The target is a histidine kinase from Streptosporangiaceae, possibly one domain of the full protein.

Target sequence: MDVSDLMVEQVMSRTLVTVTPEESPLIAWEIMRRAGIHHLPVVEDGGSLRGVLSRADLAATWSGGPAEQSRVRVGALLSGQDCPYVPPDARLADAAAAMLRAGTDAIPVVRADTVPVLGQGGIVVGMVTATDVLRAVAGQISVEEGPSETMTGMFRLVPVLPHAPQE

Starting binder, the first reference: GIKIDKLKVINQLFLNGKEVREKEVIIDFDDLDGFLEVYYEFNGVKKSKIPKVNEKDFKKAIDIIAKILGLTPEEKEKLAKKLLKIFNQ

Co-folded model of the target and the binder:
């Protein structure tokens, strides 16, 4: 199998686990820590991508005490301009190159015709990871049945705390 | 650590970039049999026209949820069956 012939949409995950931009960085960190995930897409209620959190992003941004930071939202941490993305019809190699350029191992897949001029607010349709690239190289990709309309499922997580510490 | 008592999971389906279904469940890991709640909201699309969530990708999401909740493999499989049924209907 020639990996250079694969498109991102043939490899990407179409079901995402996400949080909203209003989520607490401490909660996002705990989700990632418990789940053992390295990247957490931050997606608005309507499906627009705000960005992708990494554990490194949280660690680099947050080194102080948690109490005064309880008002900080993950959306604010992602106000940077350099959230890489690829369209679903991009080649898998282009996604891998984008990962290398950005120093990340996960790239959101965004519909190009929905990307706002000013940022990465386009509609997310999937996620591709370095592991997905490796699976493709290893020949472990299952081709989904037939052409269908693009469907994306999101599992937005909102942890409920019993008694959050008060300031 | 932060204690997480329950996990609200909102499953949204987007068809060609437009949200077409949204369901919500609250998972109480102390009582997986009795406290799954379901809320339905349809955004103008007939239920029969909504594609089902891909089971392989759904199981990846369930693995993440189970780890957050600290479920045993048996509890995970029980939750996966319930959520797949809820979210695919």
């Amino acid at each position: 199998m020639d990996v250079s012939d694969l498109m991102v949409e043939q490899v990407m995950s179409r079901t995402l686990v996400t949080v909203t931009p209003e989520e607490s960085p401490l909660i996002a960190w705990e989700i990632m820590r418990r789940a053992g995930i390295h990247h957490l897409p931050v997606v608005e209620d309507g499906g627009s991508l705000r960005g992708v959190l990494s554990r490194a992003d949280l660690a680099a941004t947050w080194s102080g005490g948690p109490a005064e930071q309880s008002r900080v939202r993950v959306g604010a941490l992602l106000s940077g301009q350099d959230c890489p993305y690829v369209p679903p019809d991009a080649r898998l190699a282009d996604a891998a190159a984008a990962m290398l350029r950005a120093g990340t191992d996960a790239i959101p897949v965004v519909r190009a015709d929905t990307v706002p001029v000013l940022g990465q607010g386009g509609i997310v349709v999937g996620m591709v990871t370095a592991t997905d690239v490796l699976r493709a190289v290893a020949g472990q990709i299952s081709v989904e049945e037939g052409p269908s309309e693009t469907m994306t499922g999101m599992f937005r997580l909102v942890p409920v705390l019993p008694h959050a510490p008060q300031e | 650590g932060i204690k997480i008592d329950k996990l609200k999971v909102i499953n949204q389906l987007f068809l060609n970039g437009k949200e077409v279904r949204e369901k919500e469940v609250i998972i109480d890991f102390d009582d997986l049999d009795g406290f799954l709640e379901v809320y339905y909201e349809f955004n103008g699309v007939k239920k029969s026209k909504i594609p089902k969530v891909n089971e392989k990708d759904f199981k990846k999401a369930i693995d993440i949820i189970a780890k957050i909740l600290g479920l045993t493999p048996e509890e995970k499989e029980k939750l996966a069956k319930k959520l797949l049924k809820i979210f695919n209907q």

Every structure and every outcome below is computed, not measured: the effect of each sequence change is inferred from how a structure prediction model scores the interface.

## Trial 1: F14E + K60E

What happens when two binder positions both become glutamate? F14, in the binder's first strand, rests against the target's G46, G47 and M154, and its backbone hydrogen-bonds with the backbone of target T152. K60, in the first helix, sits near the target's R135, a like charge.

Result: The variant ranks higher than the reference, so both swaps are carried forward. E14 forms a salt bridge with the target's R111 and keeps the backbone pairing with T152, while E60 makes only slight contact with T15. The whole pose shifts: binder residues Q12, G17 and V53 gain contacts, and K3, I4 and D5 lose some. A likely contributor is the attraction between E14 and R111, though the two swaps are not tested separately.

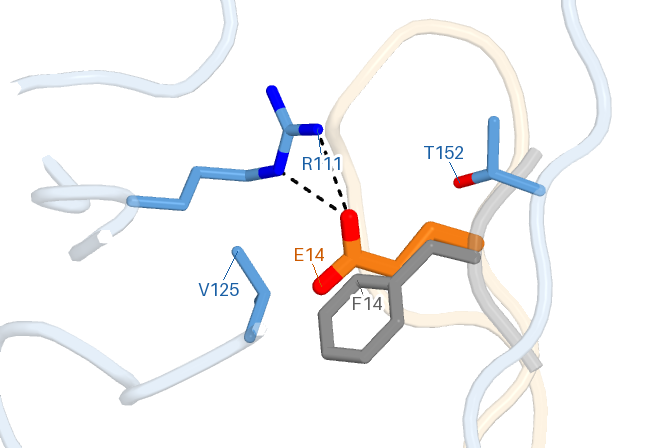
F14E, with the old side chain gray, the new one orange and the target's R111, V125 and T152 blue. Only one of the repeated predictions is pictured each time, with dashes for its possible hydrogen bonds; only those that persist from model to model count as bonds in the text.

## Trial 2: G17Y + K67W

Can the binder take two large aromatic residues here? G17 lies in the loop after the first strand, where its backbone hydrogen-bonds to target R111. K67, in the first helix, lightly brushes the target's R34 and A35.

Result: The variant scores far below the reference, which stays in place. The model gives no reliable placement for it, so there are no new contacts to read. One possible reason is size: tyrosine is much bulkier than glycine. The tryptophan arrives at the same time, however, and could be equally responsible.

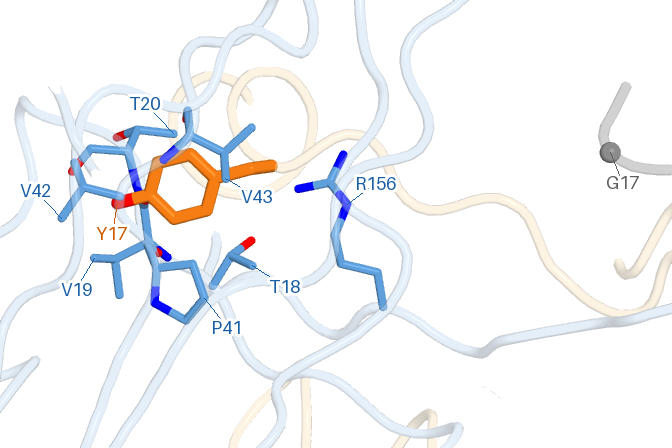
G17Y, shown with target residues T18, V19, T20, P41, V42, V43 and R156.

## Trial 3: G1H + L7W + E14H

Would two histidines and a tryptophan serve better? G1, in the opening loop, has a faint contact with target Q166. L7, in the first strand, lies against the target's L157, V158 and P159. E14 holds its salt bridge with R111 and its backbone pairing with T152.

Result: This variant ranks far lower, and the reference is unchanged. W7 keeps all three of the old leucine's neighbors, and H14 keeps the backbone pairing, trading the salt bridge for contact with M154. H1 finds no lasting partner. Elsewhere, binder I2 loses its backbone hydrogen bond to R34. The contacts do not single out which of the three swaps causes so large a drop.

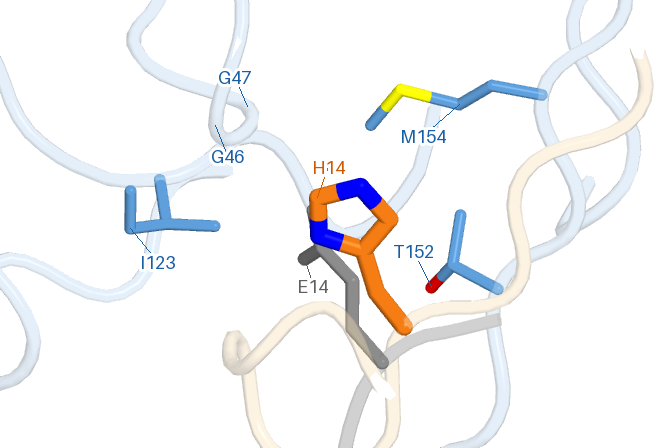
E14H, shown with target residues G46, G47, I123, T152 and M154.

## Trial 4: I10R + G17E + A61L

How does the site respond to two new charges and a larger helix residue? I10, mid-strand, pairs backbone to backbone with target R156 and rests against it. G17 offers its backbone to R111. A61, in the first helix, nestles against target F155.

Result: The variant is predicted to impair binding severely, so the reference stands. The model cannot place it dependably, and any new contacts remain unknown. A plausible factor is that I10R puts a charge where a nonpolar side chain had been, but three swaps made together leave the cause open.

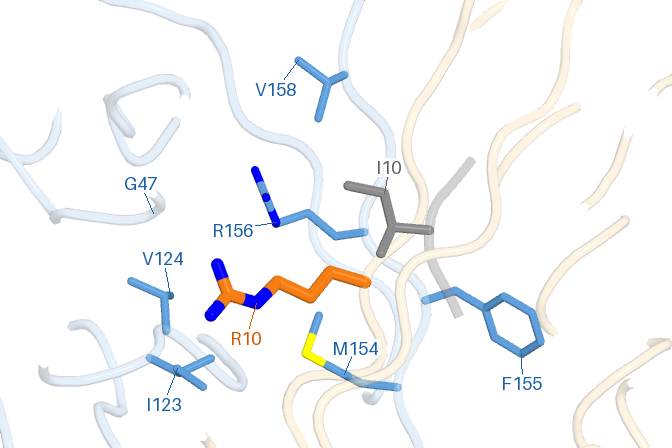
I10R, shown with target residues G47, I123, V124, M154, F155, R156 and V158.

## Trial 5: Q12V + F42Q + G70W

Does the strand need a polar residue at position 12? Q12 pairs through its backbone with target M154, and its side chain lies against the same residue. F42 and G70, both in loops, have no steady contact with the target.

Result: Essentially no change; the reference is kept. V12 preserves both the pairing and the contact with M154. Q42 still touches nothing, while W70 now reaches target R34 without a visible benefit. Position 12 probably tolerates the swap because its backbone pairing does not depend on a polar side chain.

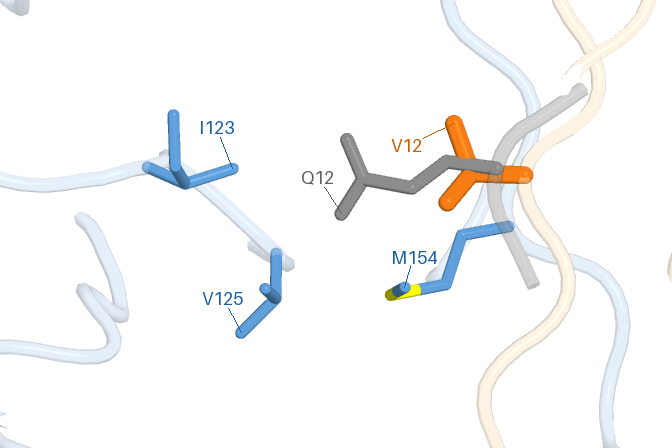
Q12V, shown with target residues I123, V125 and M154.

## Trial 6: D5W + K8D

What if an acid leaves the opening loop and another enters the strand? D5 has only a marginal contact with target A164. K8, in the first strand, pairs backbone to backbone with V158 and lies against it.

Result: The variant scores far below the reference, which is retained. The binder adopts a different pose: W5 covers L157, V158 and P159, and D8 pairs with R156 instead of V158, adding a salt bridge to it. The attraction between D8 and R156 may help favor this altered placement. The gain of a salt bridge evidently does not rescue the computed interface.

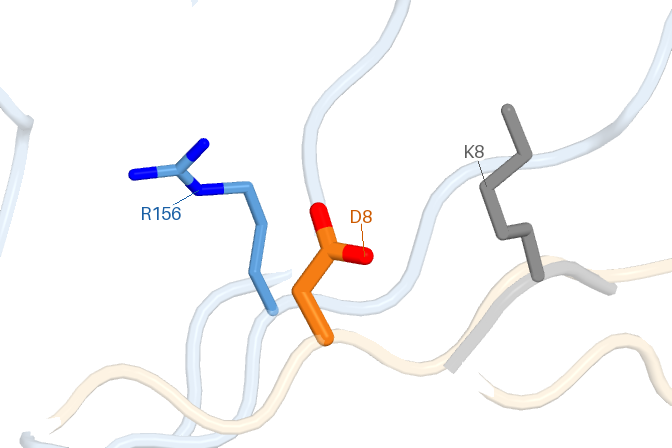
K8D, shown with target residue R156.

## Trial 7: I2P + Q12L

Can proline stand in for isoleucine near the start of the chain? I2, in the opening loop, sits against the target's L26 and E30, and its backbone hydrogen-bonds to R34. Q12 is again paired with M154.

Result: The variant lands level with the reference, which does not change. P2 contacts L26 and I27 but gives up the hydrogen bond to R34. L12 keeps both of glutamine's interactions with M154, and G17 loses its backbone hydrogen bond to R111. Proline is likely tolerated because it is still nonpolar and still meets nonpolar target residues.

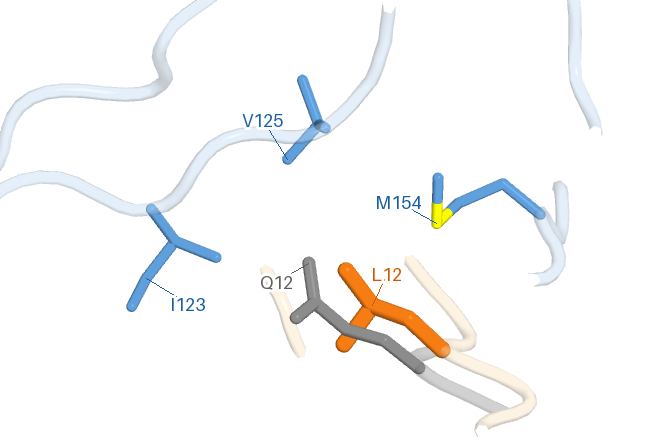
Q12L, shown with target residues I123, V125 and M154.

## Trial 8: V9M + N54H + D57E

Do slightly larger side chains improve the fit? V9, in the first strand, rests on target L157. N54, in a loop, grazes E144. D57, in the first helix, contacts the target's R14 and F155.

Result: The score hardly moves, and the reference carries on unaltered. M9 touches F155 as well as L157. E57 keeps both old neighbors and adds a backbone hydrogen bond to T15, while H54 loses its faint contact. Binder residues E60 and I64 also gain contacts, but G17 loses its link to R111. The likeliest reading is that V9M and D57E are mild changes: one stays nonpolar, the other stays negative.

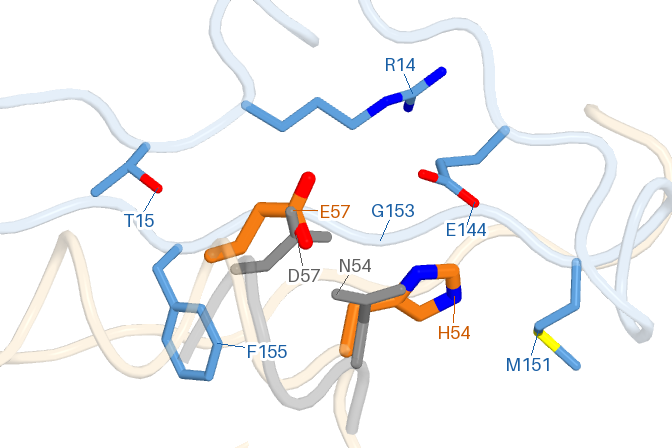
D57E and N54H, shown with target residues R14, T15, E144, M151, G153 and F155.

## Trial 9: L15Q + E19S + D31N

What follows from swapping one nonpolar and two acidic residues for neutral polar ones? L15, near the end of the first strand, lies against target M151. E19, in the second strand, and D31, in a loop, have no steady target contact.

Result: This variant is predicted to improve binding, and all three swaps join the reference. Q15 still meets M151, S19 lightly touches R111, and N31 remains away from the target. Binder K3 also gains contact with A164. These changes are too small to explain the improvement, and nothing isolates one swap from the others.

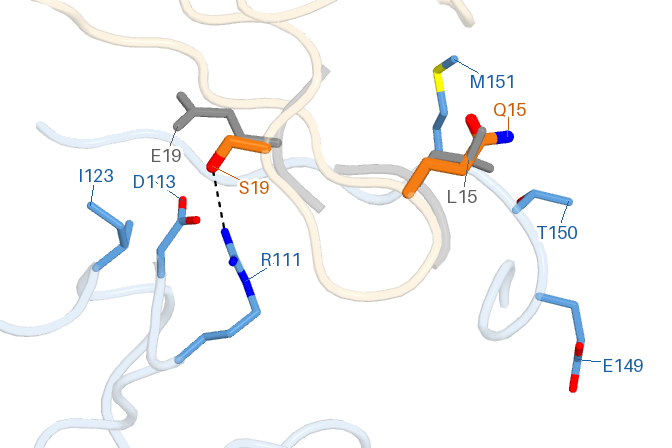
L15Q and E19S, shown with target residues R111, D113, I123, E149, T150 and M151.

## Trial 10: I2K + K6F

What if a nonpolar and a charged position trade character? I2 contacts L26 and E30 and hydrogen-bonds through its backbone to R34. K6, at the start of the first strand, pairs backbone to backbone with target V160 and lies against it.

Result: The variant ranks far lower, leaving the reference as it was. No trustworthy placement emerges, so the fate of these contacts is unknown. I2K may contribute by putting a positive charge where a nonpolar side chain had met the target, but K6F could matter just as much.

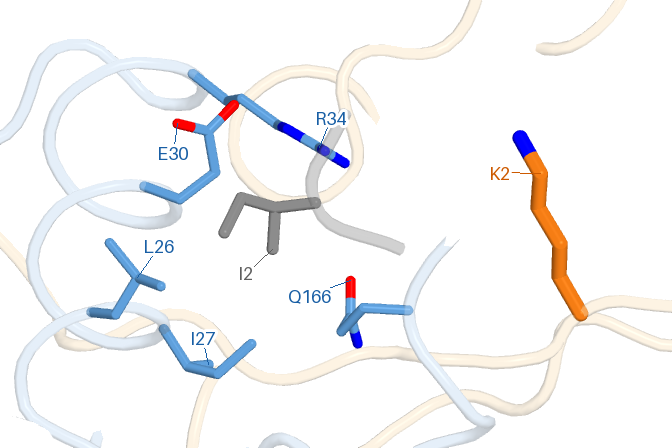
I2K, shown with target residues L26, I27, E30, R34 and Q166.

## Trial 11: G1R + K8E

Can the binder gain a positive charge at its first residue and reverse one in the strand? G1 makes faint contact with the target's Q166 and E167. K8 holds its backbone pairing with V158.

Result: Binding is predicted to be much impaired, and the reference remains. Once more the model settles on no dependable arrangement. K8E, like K8D earlier, replaces a positive charge with a negative one, which may suit this position poorly. Each acid came with another swap, though, so the inference is tentative.

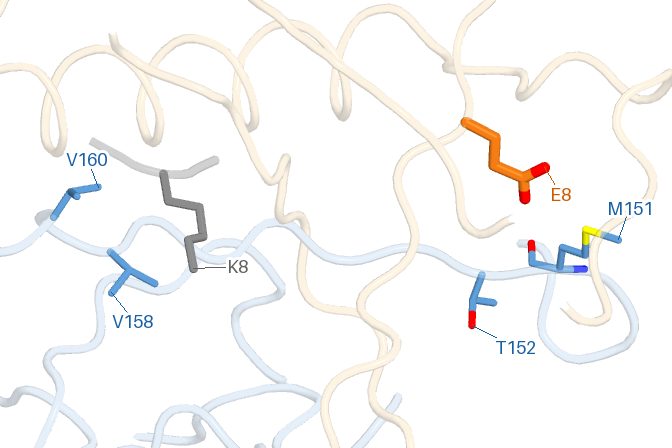
K8E, shown with target residues M151, T152, V158 and V160.

## Trial 12: K6E + N11W + L13T

Does more aromatic surface in the strand pay off? K6 pairs with V160 and rests on it. The side chain of N11 hydrogen-bonds to the backbone of target M154 and also contacts F155. L13 only skims T152 and G153.

Result: The variant ranks lower, a clear drop but not among the largest, and the reference holds. E6 keeps the old contacts with V160. W11 spreads over G153, M154 and F155 but loses asparagine's hydrogen bond, and T13 now meets M151. In the opening loop, K3 loses its contacts with A164 and Q166. Losing a polar interaction at position 11 may outweigh the added aromatic contact, though all three swaps act together.

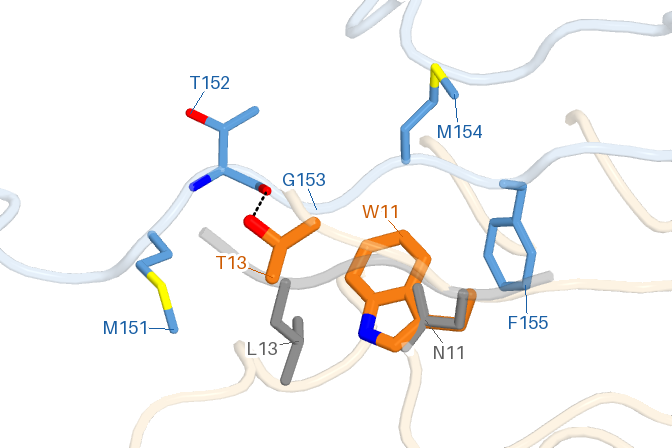
N11W and L13T, shown with target residues M151, T152, G153, M154 and F155.

## Trial 13: I10D + K18D + I68Y

How does the interface take two aspartates and a tyrosine? I10 pairs with R156 and rests against it. K18, in the second strand, has no steady contact. I68, in the first helix, sits among the target's V17, I31 and A35, with a backbone hydrogen bond to R34.

Result: The variant scores far below the reference, which is kept. The model offers no firm pose to interpret. I10D, like I10R, replaces a nonpolar side chain with a charged one, and that shared feature may be part of the problem. The other two swaps keep this from being certain.

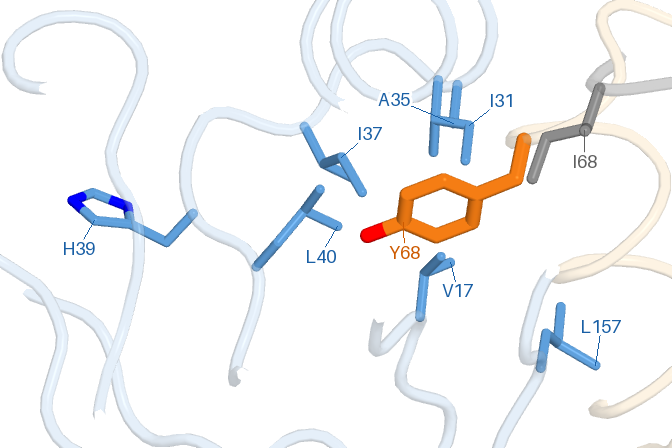
I68Y, shown with target residues V17, I31, A35, I37, H39, L40 and L157.

## Trial 14: I4Q + K6Y + E60N

Can polar and aromatic residues replace the present set? I4, in the opening loop, lies against the target's I27 and I31. K6 keeps its pairing with V160, and E60, in the first helix, contacts T15.

Result: The variant falls far down the ranking, and the reference is untouched. Its position on the target cannot be predicted with confidence. I4Q sets a polar side chain against two isoleucines, a plausible mismatch, but the contributions of K6Y and E60N cannot be separated from it.

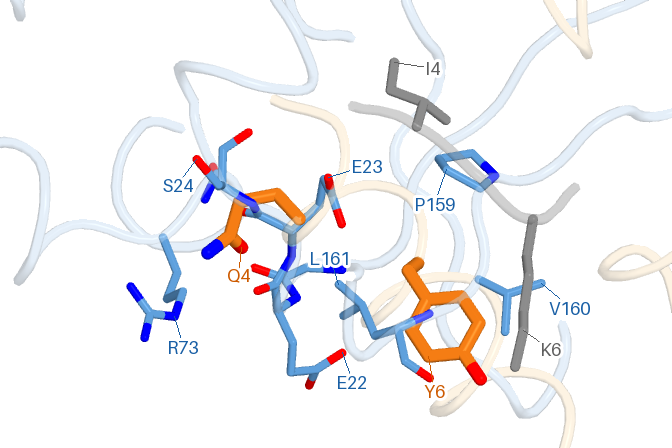
K6Y and I4Q, shown with target residues P21, E22, E23, S24, R73, V74, P159, V160 and L161.

## Trial 15: E14N + S19Q

Is the negative charge at position 14 essential? E14 forms the salt bridge with R111 and pairs through its backbone with T152. S19 lightly touches R111.

Result: The variant performs on a par with the reference, which stays. N14 loses the salt bridge but keeps the backbone pairing, and Q19 has no steady contact. Binder D57 gains contact with R14 but comes near E144, a like charge. Asparagine is probably acceptable because it remains polar and the strand pairing survives.

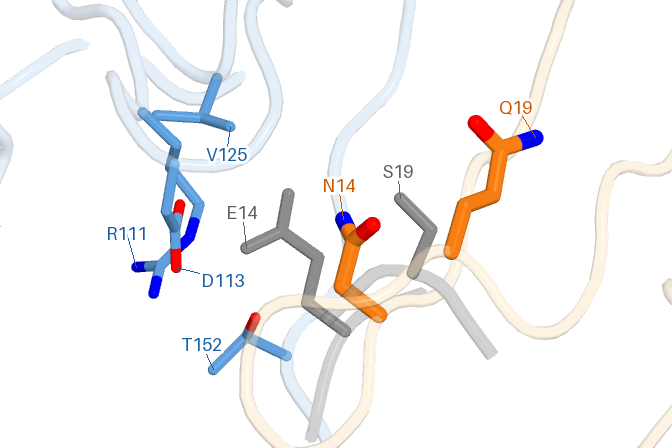
E14N and S19Q, shown with target residues R111, D113, V125 and T152.

## Trial 16: I4E + A61F

Could a charge in the opening loop and a large aromatic in the helix improve the fit? I4 rests against I27 and I31, and A61 against F155.

Result: The variant is predicted to bind far less well, so the reference survives. E4 has no steady target contact. F61 reaches T15, F155, R156 and L157, yet this broader contact does not compensate. Binder I2 and K3 also lose their backbone hydrogen bonds to R34 and Q166. A charged side chain is a likely poor match for the isoleucines near position 4, though A61F may share the blame.

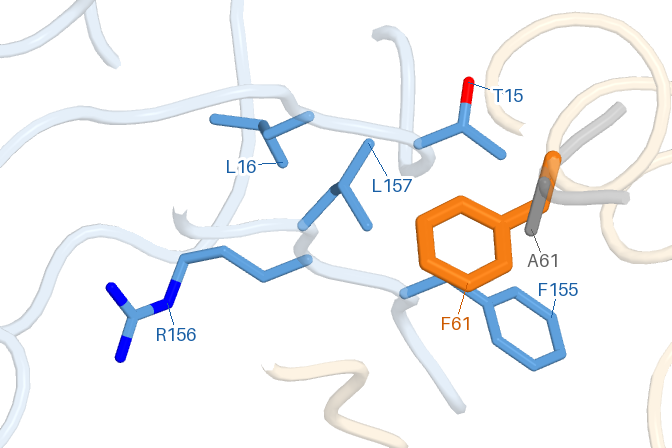
A61F, shown with target residues T15, L16, F155, R156 and L157.

## The overall best design

The best design is the reference from trial 9, carrying F14E + K60E + L15Q + E19S + D31N. It ranks far higher than the starting binder, and its predicted interface is confident.

Final sequence: GIKIDKLKVINQLEQNGKSVREKEVIIDFDNLDGFLEVYYEFNGVKKSKIPKVNEKDFKEAIDIIAKILGLTPEEKEKLAKKLLKIFNQ

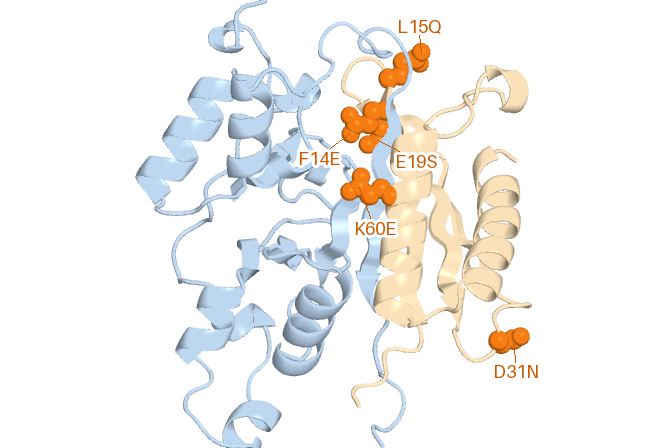
The whole final complex, with the target pale blue, the binder pale orange and the side chains that differ from the start shown as orange spheres.

## What this target wants from a binder

The predictions favor a first strand that pairs, backbone to backbone, with the target's T152, M154, R156, V158 and V160, through binder positions 14, 12, 10, 8 and 6. Position 12 accepts glutamine, valine or leucine. Position 14 accepts glutamate or asparagine, so the salt bridge to R111 looks helpful but not essential. At position 10, keep isoleucine: both charged replacements came with large losses. Lysine is the safer choice at 6 and 8, and asparagine at 11, although every alternative there was tested alongside other swaps.

Around that strand, the interface calls for nonpolar side chains. I2 and I4 meet the patch around L26, I27 and I31, where proline is tolerated at 2 but charged or polar replacements accompany large drops. On the first helix, A61, I64, I65 and I68 face F155, L157, V17, I31 and A35. Keeping 61 small and 68 nonpolar is the cautious choice, since larger residues at 61 and tyrosine at 68 appeared only in variants that fell far.

Leave G17 small, and do not expect extra aromatic contact to pay for lost polar contacts or a disturbed pose. The polar set Q15, S19 and N31 is favored as a group, with no single member proven responsible.